Side-chain replacements in an antibody Fv against an Hpt domain

A surface rich in carboxylates poses a hard chemical problem, because charged groups that lose their water need new partners. This mostly helical site on the Hpt domain-containing protein of Sunxiuqinia elliptica was such a surface, with a few basic side chains among the acids and little that was hydrophobic.

Target sequence: MSNKKNITSYSLKTVRAFAQDDEQSLRLILQSFVSSSQENLQRLKHDLKEGDSDELAELAHKMLAMFRQLEADEIVQLLKQLEEKNTPFEQREARAQQVIPLIEQLLQEIKTSYQLH

Starting Fv: VH: EVQLQESGPSLVKPSQTLSLTCSVTGDSVTSNVWSWIRKFPGNKLEYMGYINYRGITFYHPSLKSRISITRDTSKNQYYLQLNSVTTEDTATYYCARNSGKYWGQGTSVTVSS VL: DIVLTQSPATLSVTPGDSVSLSCRASQSVLIGLHWYQQKSHESPRLLIKYASTLESGIPSRFSGSGSGTDFTLSINSVETEDFGMYFCQQKLDDLRTFGGGTKLEIK

This is the structural model for those sequences.
């Protein structure tokens, strides 16, 4: 019997290449990513509470660019569904409730692994 | 393109009810949050309240006993009623969509005998 | 209630100057702070959302910074069309409080 799903998968390969394998540069890039993502999560939760369909789509689009660089495929697919304004808002809200804990977990894993704030 | 336009009286007598209409084009009043804001003489802005996409309202506590915000989805309009007005309610009234990107032109209302 | 205090009340500058406007909150609003410009006989215009995000169509000479209680709107090289009123607003809670405004005027 195979064991079940991974919680969140991601890769730092692209980010490490951008940092030219310099560990100090990598930490600075990851700190910036963590800080920006925490702010975007605050905004995401606010846009969901408000029911702001256009703001939610704009934010999802912005976040997609960041999480694609981490190859976080599950998060990317959920963010694509948030970006789609033709989908009823209640369905997008459900997808957002799925993605928030995944992002929080991924940020915590990165913060712990690189001793970030 | 989202557009909002306020309409209503420019002069209201004390103790009467101020009634304003916001007509919305380019979006639905059943999606997003729709706000009323007023600007007093002296450039002070007050957030009066909103109606959200689920029809839930919020009212500023100082206005709660006098204010009502409603909507008509068939006309794509939402409304402000402010009861028992005084001269202190003299202001320019704005309707706005919550993101703050789209505002009406504003309508000046004077409360005077 | 959250109170937003803007300073200075009036700022007189020459076109080409760079300026900073302050907004201080009586308690933390996280990044839930937004900046508006209002010129005479116009409706408010959103400049900055969520403390530092430039609204689309706003010139890049505008920028915002801060979080928590202390926020700044910066205008790099003021142009003649920039004169008018500037307001901050918090939207952390439903009160959605505005600051008292800063008037940017020509020296």
């Amino acid at each position: 019997m195979s064991n079940k799903k991974n919680i969140t998968s991601y890769s730092l390969k692209t980010v490490r290449a951008f940092a030219q394998d310099d560990e100090q540069s990598l930490r600075l890039i990851l700190q910036s990513f963590v800080s920006s993502s925490q702010e975007n999560l605050q905004r995401l939760k606010h846009d969901l509470k408000e029911g702001d369909s256009d703001e939610l789509a704009e934010l999802a689009h912005k976040m997609l660019a960041m999480f694609r660089q981490l190859e976080a495929d599950e998060i990317v697919q959920l963010l694509k569904q948030l970006e789609e304004k033709n989908t009823p808002f209640e369905q997008r809200e459900a997808r957002a409730q799925q993605v928030i804990p995944l992002i929080e977990q991924l940020l915590q894993e990165i913060k712990t692994s690189y001793q970030l704030h | 393109e989202v557009q909002l336009q306020e309409s209503g009286p420019s002069l209201v007598k004390p103790s009467q009810t101020l009634s304003l209409t916001c007509s919305v084009t380019g979006d639905s009043v059943t999606s997003n949050v729709w706000s009323w804001i007023r600007k007093f003489p002296g450039n002070k802005l007050e957030y009066m309240g909103y109606i959200n996409y689920r029809g839930i309202t919020f009212y500023h506590p100082s206005l709660k006993s006098r204010i009502s915000i409603t909507r008509d989805t068939s006309k794509n309009q939402y409304y402000l009623q402010l009861n028992s007005v005084t001269t202190e309610d003299t202001a320019t009234y704005y309707c706005a969509r919550n993101s703050g990107k789209y505002w009406g032109q504003g309508t000046s209302v004077t409360v005077s005998s | 209630d959250i109170v937003l205090t803007q300073s200075p009340a009036t700022l007189s500058v020459t076109p080409g100057d760079s300026v900073s406007l302050s907004c201080r909150a009586s308690q933390s609003v996280l990044i839930g702070l937004h900046w508006y410009q209002q010129k005479s006989h116009e409706s408010p215009r959103l400049l900055i959302k969520y403390a530092s995000t430039l609204e689309s169509g706003i010139p890049s000479r505008f920028s915002g910074s801060g979080s928590g209680t202390d926020f700044t709107l910066s205008i790099n090289s003021v142009e003649t069309e920039d004169f008018g009123m500037y307001f901050c607003q918090q939207k952390l809670d439903d009160l959605r409080t505005f600051g008292g405004g800063t008037k940017l005027e020509i020296k």

Structures and outcomes were computed, not measured, with each effect judged from the scores of predicted interfaces. Binder residues are marked HC (heavy chain) or LC (light chain), and unmarked residues belong to the target. Numbering is sequential along each chain. Each mutant was made from and compared with the reference, the best design up to that point.

The first mutant had tryptophan in place of LC Tyr50, a CDR-L2 residue that lay against Arg43 and hydrogen-bonded to His46 and Asp47. Predicted affinity rose, and this became the reference. The indole gave up both bonds but rested on Arg43 and His46, so its broader face probably compensated.

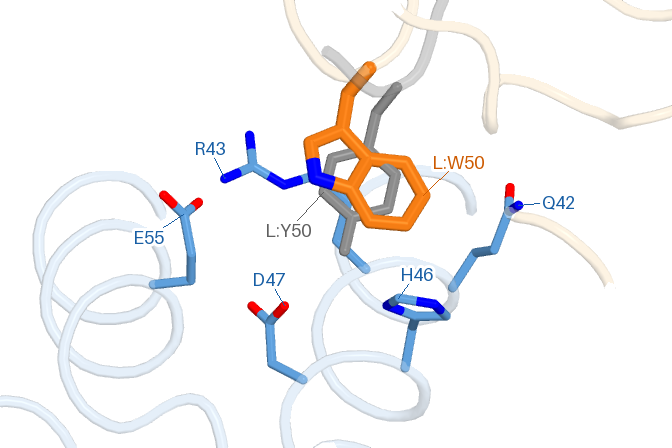
Tryptophan (orange) in place of LC Tyr50 (gray), with target Arg43, His46 and Asp47 in blue. These views use one predicted model apiece and draw its polar contacts as dashes; the description keeps to bonds found in a majority of the models.

Histidine in place of HC Val33 (CDR-H1), which touched Glu50, was paired with tyrosine in place of HC Asn98 (CDR-H3), which hydrogen-bonded to Asp52. The result was a large predicted loss. No reliable pose emerged, leaving crowding by the two rings as only a guess.

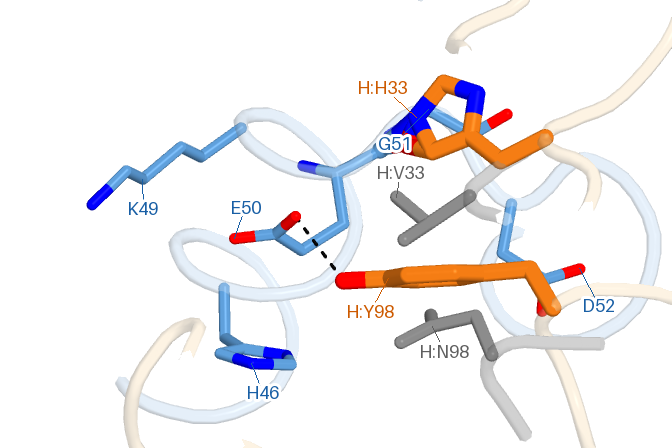
Histidine in place of HC Val33 and tyrosine in place of HC Asn98, near target Glu50 and Asp52.

Next came phenylalanine in place of LC Ile31 (CDR-L1), which contacted Glu39 and Arg43, and tyrosine in place of LC Arg96 (CDR-L3), which formed a salt bridge with Glu50. Predicted affinity was about level, and the reference stood. The phenylalanine met Gln38 and Glu39, with a backbone hydrogen bond to Gln42, while the tyrosine touched His46 and hydrogen-bonded to Glu50. Lost HC bonds to Asp52 may have offset these contacts.

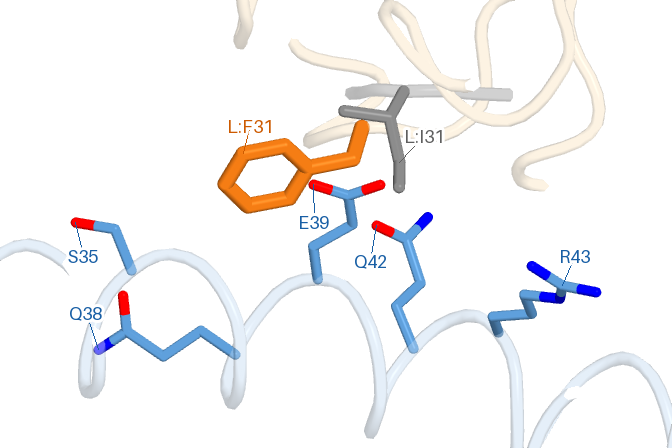
Phenylalanine in place of LC Ile31, with target Gln38, Glu39, Gln42 and Arg43.

Another mutant carried tyrosine in place of HC Arg54 (CDR-H2), the salt-bridge partner of Glu93, and lysine in place of HC Asn98, which bonded to Asp52. It was far inferior by the score. The complex could not be modelled with confidence, so contacts offered no explanation.

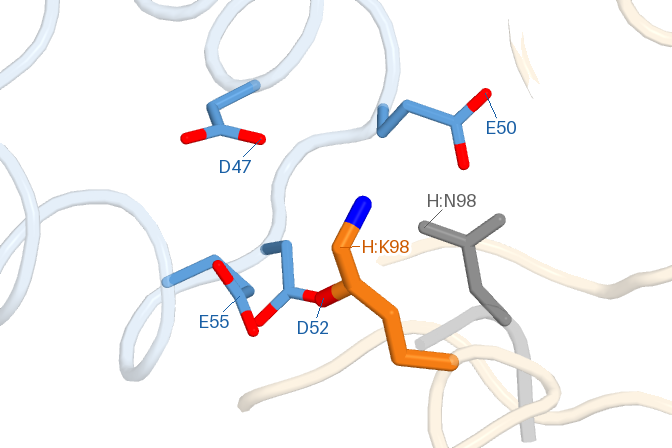
Lysine in place of HC Asn98, with target Asp47, Glu50, Asp52 and Glu55.

In CDR-L1, phenylalanine was put in place of both LC Ile31, which lay on Glu39 and Arg43, and LC Gly32, which grazed Gln42. The pair was predicted to strengthen binding and was carried forward. LC Phe31 covered Glu39, Gln42 and Arg43, and LC Phe32 reached Gln42 and His46. Together they probably buried more of the helix face.

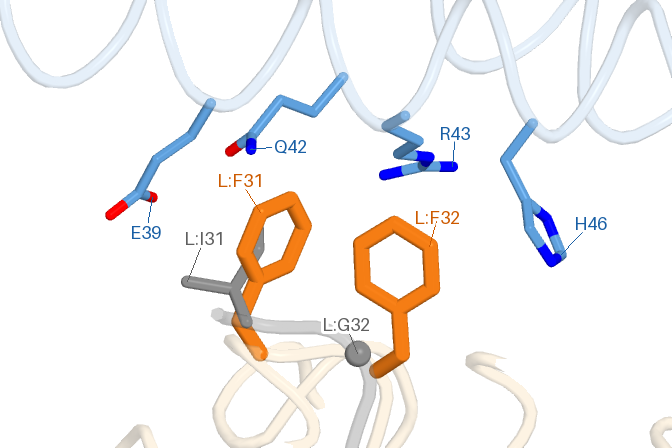
Phenylalanines in place of LC Ile31 and LC Gly32, beside target Glu39, Gln42, Arg43 and His46.

Glycine was then tried in place of HC Asn32 (CDR-H1), which touched and hydrogen-bonded to Asp52 and shared a backbone bond with Gly51. Predicted affinity fell. The backbone bond survived, but both this position and HC Asn98 lost their bonds to Asp52, suggesting that the amide supported a small polar network.

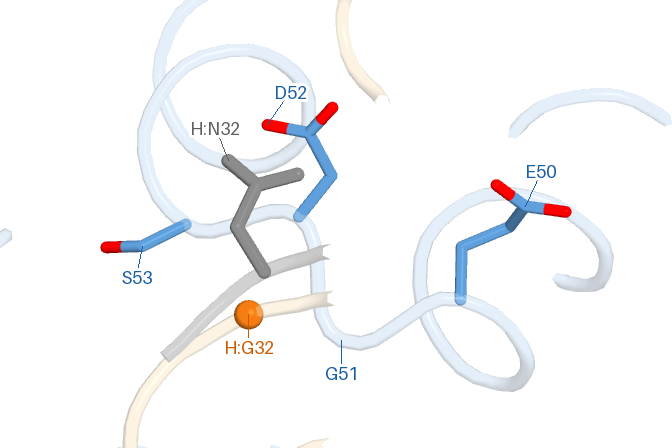
Glycine in place of HC Asn32, near target Gly51, Asp52 and Ser53.

Serine in place of HC Asn98, then bonded to Glu50 and Asp52, accompanied tyrosine in place of LC Trp50, which covered Arg43 and His46 and hydrogen-bonded to target Glu55. This combination was expected to hurt. The serine scarcely reached Glu50, and the tyrosine lay on Arg43 and bonded to Asp47. Losing the asparagine's bonds was a plausible cause, though not an isolated one.

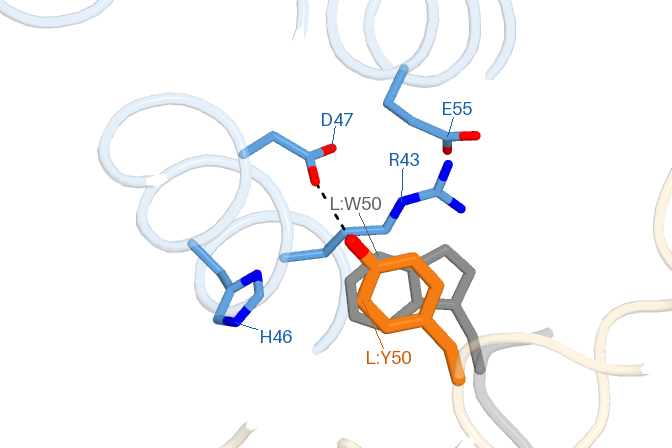
Tyrosine in place of LC Trp50, with target Arg43, His46, Asp47 and Glu55.

Tyrosine in place of that same LC Trp50 was also combined with aspartate in place of HC Ser99 (CDR-H3), which had no stable target contact. A predicted gain made this the reference. The tyrosine again met Arg43 and Asp47, the aspartate settled against Asp52, and LC Lys49 regained contact with target Glu55. The contacts did not readily explain the gain, since the new carboxylate sat near the like charges of target Asp54 and Glu55.

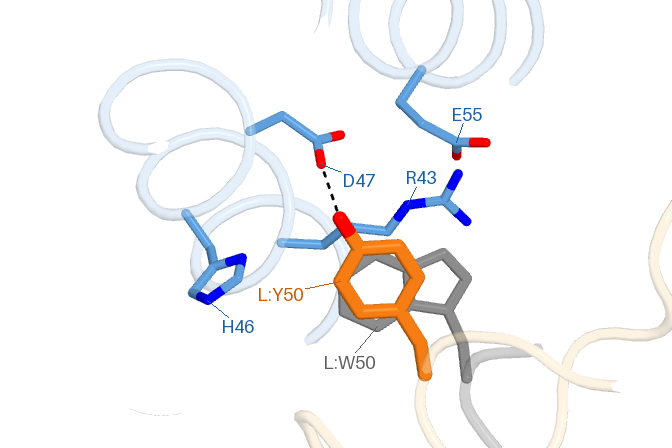
Tyrosine in place of LC Trp50, shown among target Arg43, His46, Asp47 and Glu55.

The following mutant had threonine in place of LC Phe32, which by then rested only on His46. It was roughly equivalent by the score and was not kept. Threonine also touched His46, suggesting that this contact did not require a ring.

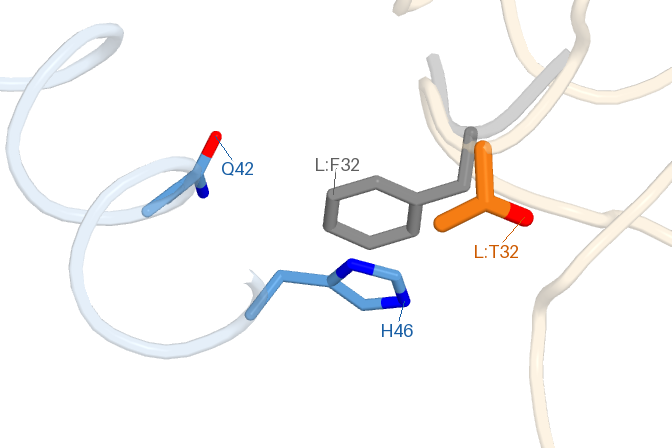
Threonine in place of LC Phe32, with target Gln42 and His46.

Histidine in place of HC Asn32, now bonded to the Ser53 backbone, was joined by asparagine in place of LC Phe32, the neighbour of His46. Predicted affinity fell sharply. The histidine only brushed Ser53 and Asp54, whereas the asparagine touched and hydrogen-bonded to His46. Salt bridges from LC Lys91 to Glu50 and from LC Asp93 to target Lys49 disappeared. The earlier glycine result made the HC replacement the likelier cause.

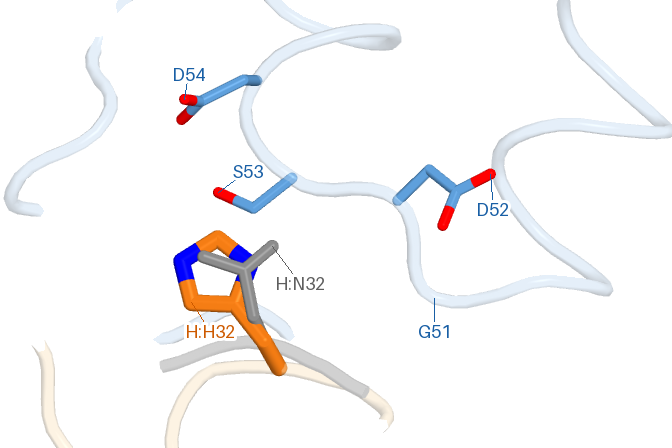
Histidine in place of HC Asn32, near target Asp52, Ser53 and Asp54.

Serine was put in place of HC Asp99, which lay against Asp52, and tyrosine in place of LC Arg96, which paired with Glu50. Together they were predicted to weaken binding greatly. The serine hardly met Asp52, the tyrosine offered Glu50 a neutral hydrogen bond, and HC Asn98 lost bonds to Glu50 and Asp52. LC Lys91 also lost its bridge to Asp52, so the network around these acids had probably loosened.

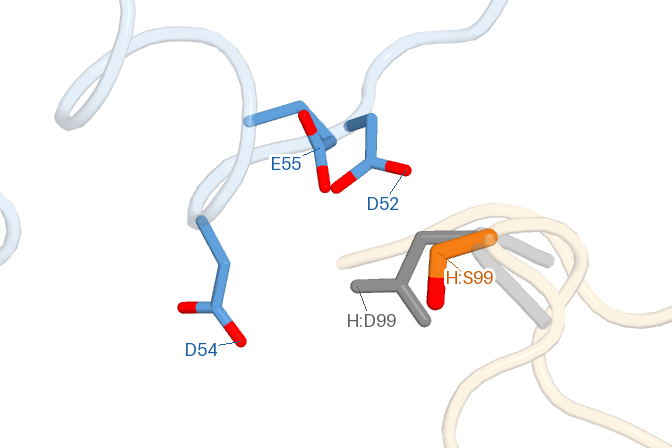
Serine in place of HC Asp99, with target Asp52, Asp54 and Glu55.

CDR-L3 then received asparagine in place of LC Asp93 and isoleucine in place of LC Arg96, which had formed salt bridges with target Lys49 and Glu50, respectively. A large predicted loss followed. The Fv could not be placed reliably, perhaps because both charge pairs were removed at once.

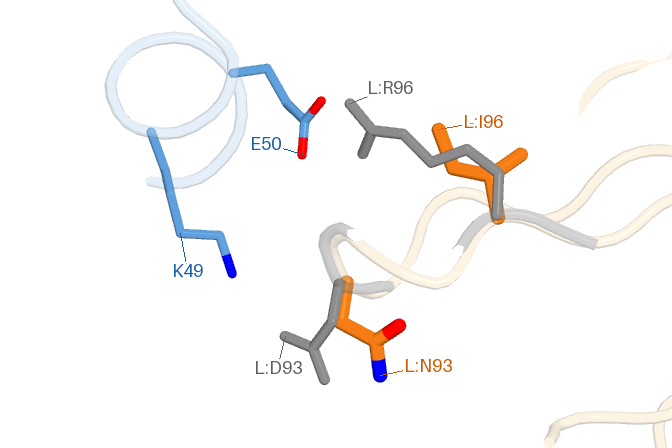
Asparagine in place of LC Asp93 and isoleucine in place of LC Arg96, facing target Lys49 and Glu50.

Serine in place of HC Asp99, beside Asp52, was tested with asparagine in place of LC Tyr50, the partner of Arg43 and Asp47. This mutant was markedly inferior by the score. Both new side chains made only glancing contacts, and Asp52 lost its links to HC Asn98 and LC Lys91. Reduced contact at either site could have contributed.

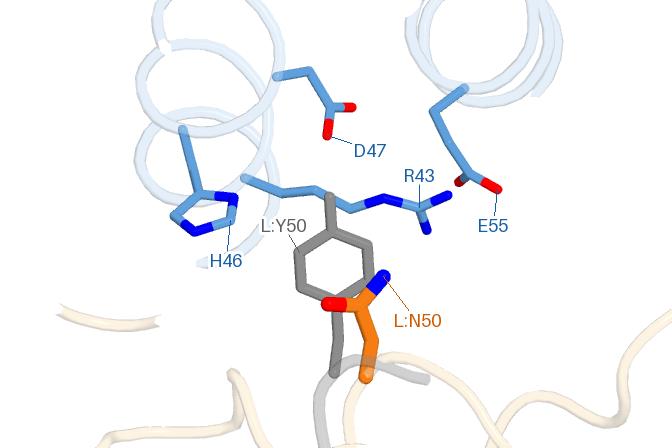
Asparagine in place of LC Tyr50, with target Arg43, Asp47 and Glu55.

Glutamine in place of HC Asn98, which bonded to Glu50 and Asp52, came with isoleucine in place of LC Phe31, which spanned Glu39, Gln42 and Arg43. The replacements were expected to hurt considerably. Glutamine held Glu50 but not Asp52, and isoleucine reached only Glu39. The longer amide may have fitted poorly while the smaller hydrophobe covered less helix.

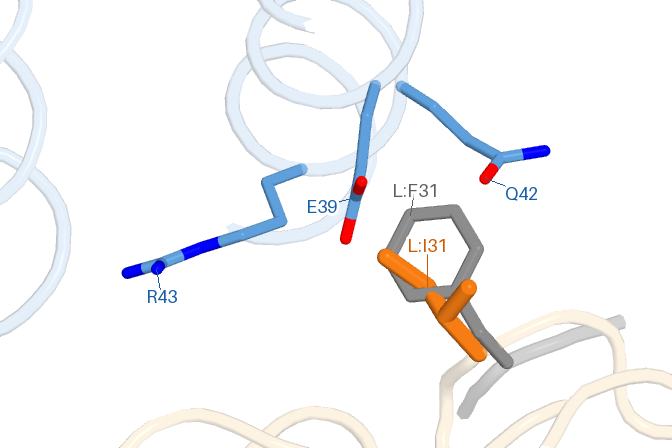
Isoleucine in place of LC Phe31, beside target Glu39, Gln42 and Arg43.

Tyrosine was introduced alone in place of HC Arg54, which now formed salt bridges with Glu90 and Glu93. Predicted affinity was essentially unchanged, and the reference was retained. The ring leaned on Glu90 and its hydroxyl bonded to Glu93, apparently making up for the charge. This pointed to HC Lys98 as the cause of the earlier paired loss, although the background differed.

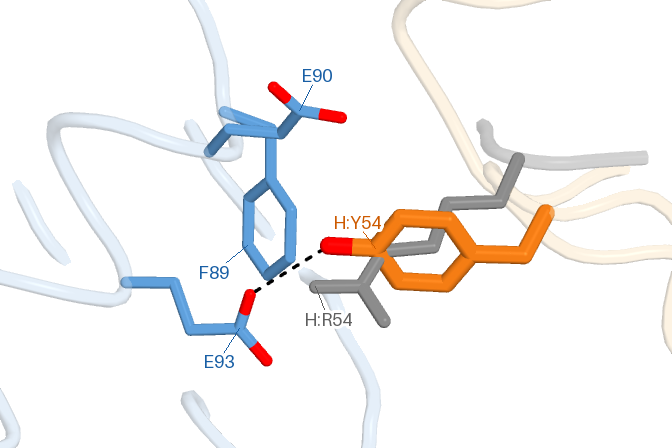
Tyrosine in place of HC Arg54, with target Phe89, Glu90 and Glu93.

Histidine in place of HC Asp99, which touched Asp52, was combined with glutamine in place of LC Tyr50, which engaged Arg43 and Asp47. The predicted loss was large. Histidine hydrogen-bonded to target Glu55 and glutamine to Arg43, and several like-charge approaches vanished. These changes seemingly did not repay the loss of the tyrosine ring and of the bridge from LC Lys91 to Asp52.

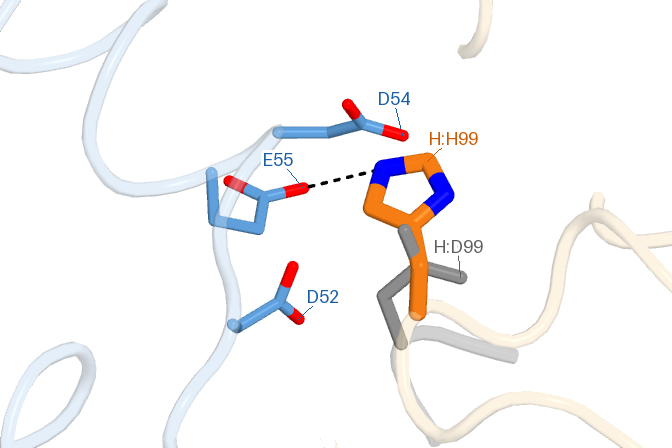
Histidine in place of HC Asp99, with target Asp52, Asp54 and Glu55.

The best design overall had aspartate in place of HC Ser99 and phenylalanine in place of both LC Ile31 and LC Gly32, with LC Tyr50 restored. It was far superior to the start by the score, and its interface was modelled with confidence.

Final Fv: VH: EVQLQESGPSLVKPSQTLSLTCSVTGDSVTSNVWSWIRKFPGNKLEYMGYINYRGITFYHPSLKSRISITRDTSKNQYYLQLNSVTTEDTATYYCARNDGKYWGQGTSVTVSS VL: DIVLTQSPATLSVTPGDSVSLSCRASQSVLFFLHWYQQKSHESPRLLIKYASTLESGIPSRFSGSGSGTDFTLSINSVETEDFGMYFCQQKLDDLRTFGGGTKLEIK

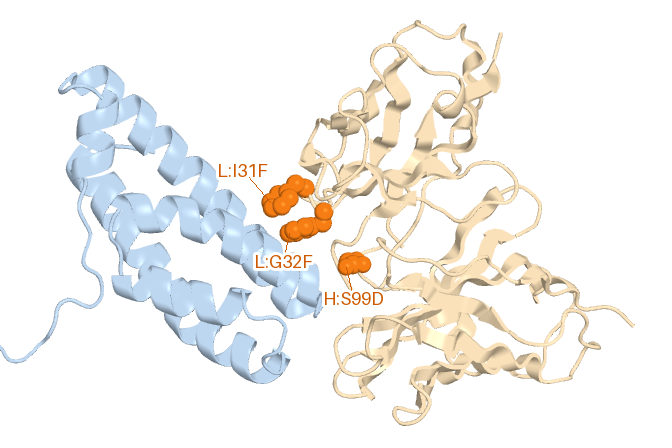
The final complex, with the target pale blue, the binder pale orange and side chains that differ from the start as orange spheres.

The predictions favored aromatic cover over the helix from Glu39 to Asp47, with phenylalanine at LC position 31 and tyrosine or tryptophan at LC position 50, where tryptophan won the only direct comparison. Around Lys49 to Asp54 of the target, they favored short polar side chains at HC Asn32, HC Asn98 and HC Asp99, alongside salt bridges from HC Arg97, LC Lys91, LC Asp93 and LC Arg96. LC position 32 accepted phenylalanine or threonine, and HC position 54 arginine or tyrosine.

The predictions disfavored replacing HC Asn32, HC Asn98 or HC Asp99, putting an amide at LC position 50, and neutralizing LC Asp93 and LC Arg96 together. Most of these preferences rested on paired replacements and so remained inferences. Overall, the predictions favored side chains whose shape and reach preserved the polar network at Glu50 and Asp52, even when that left like charges close together.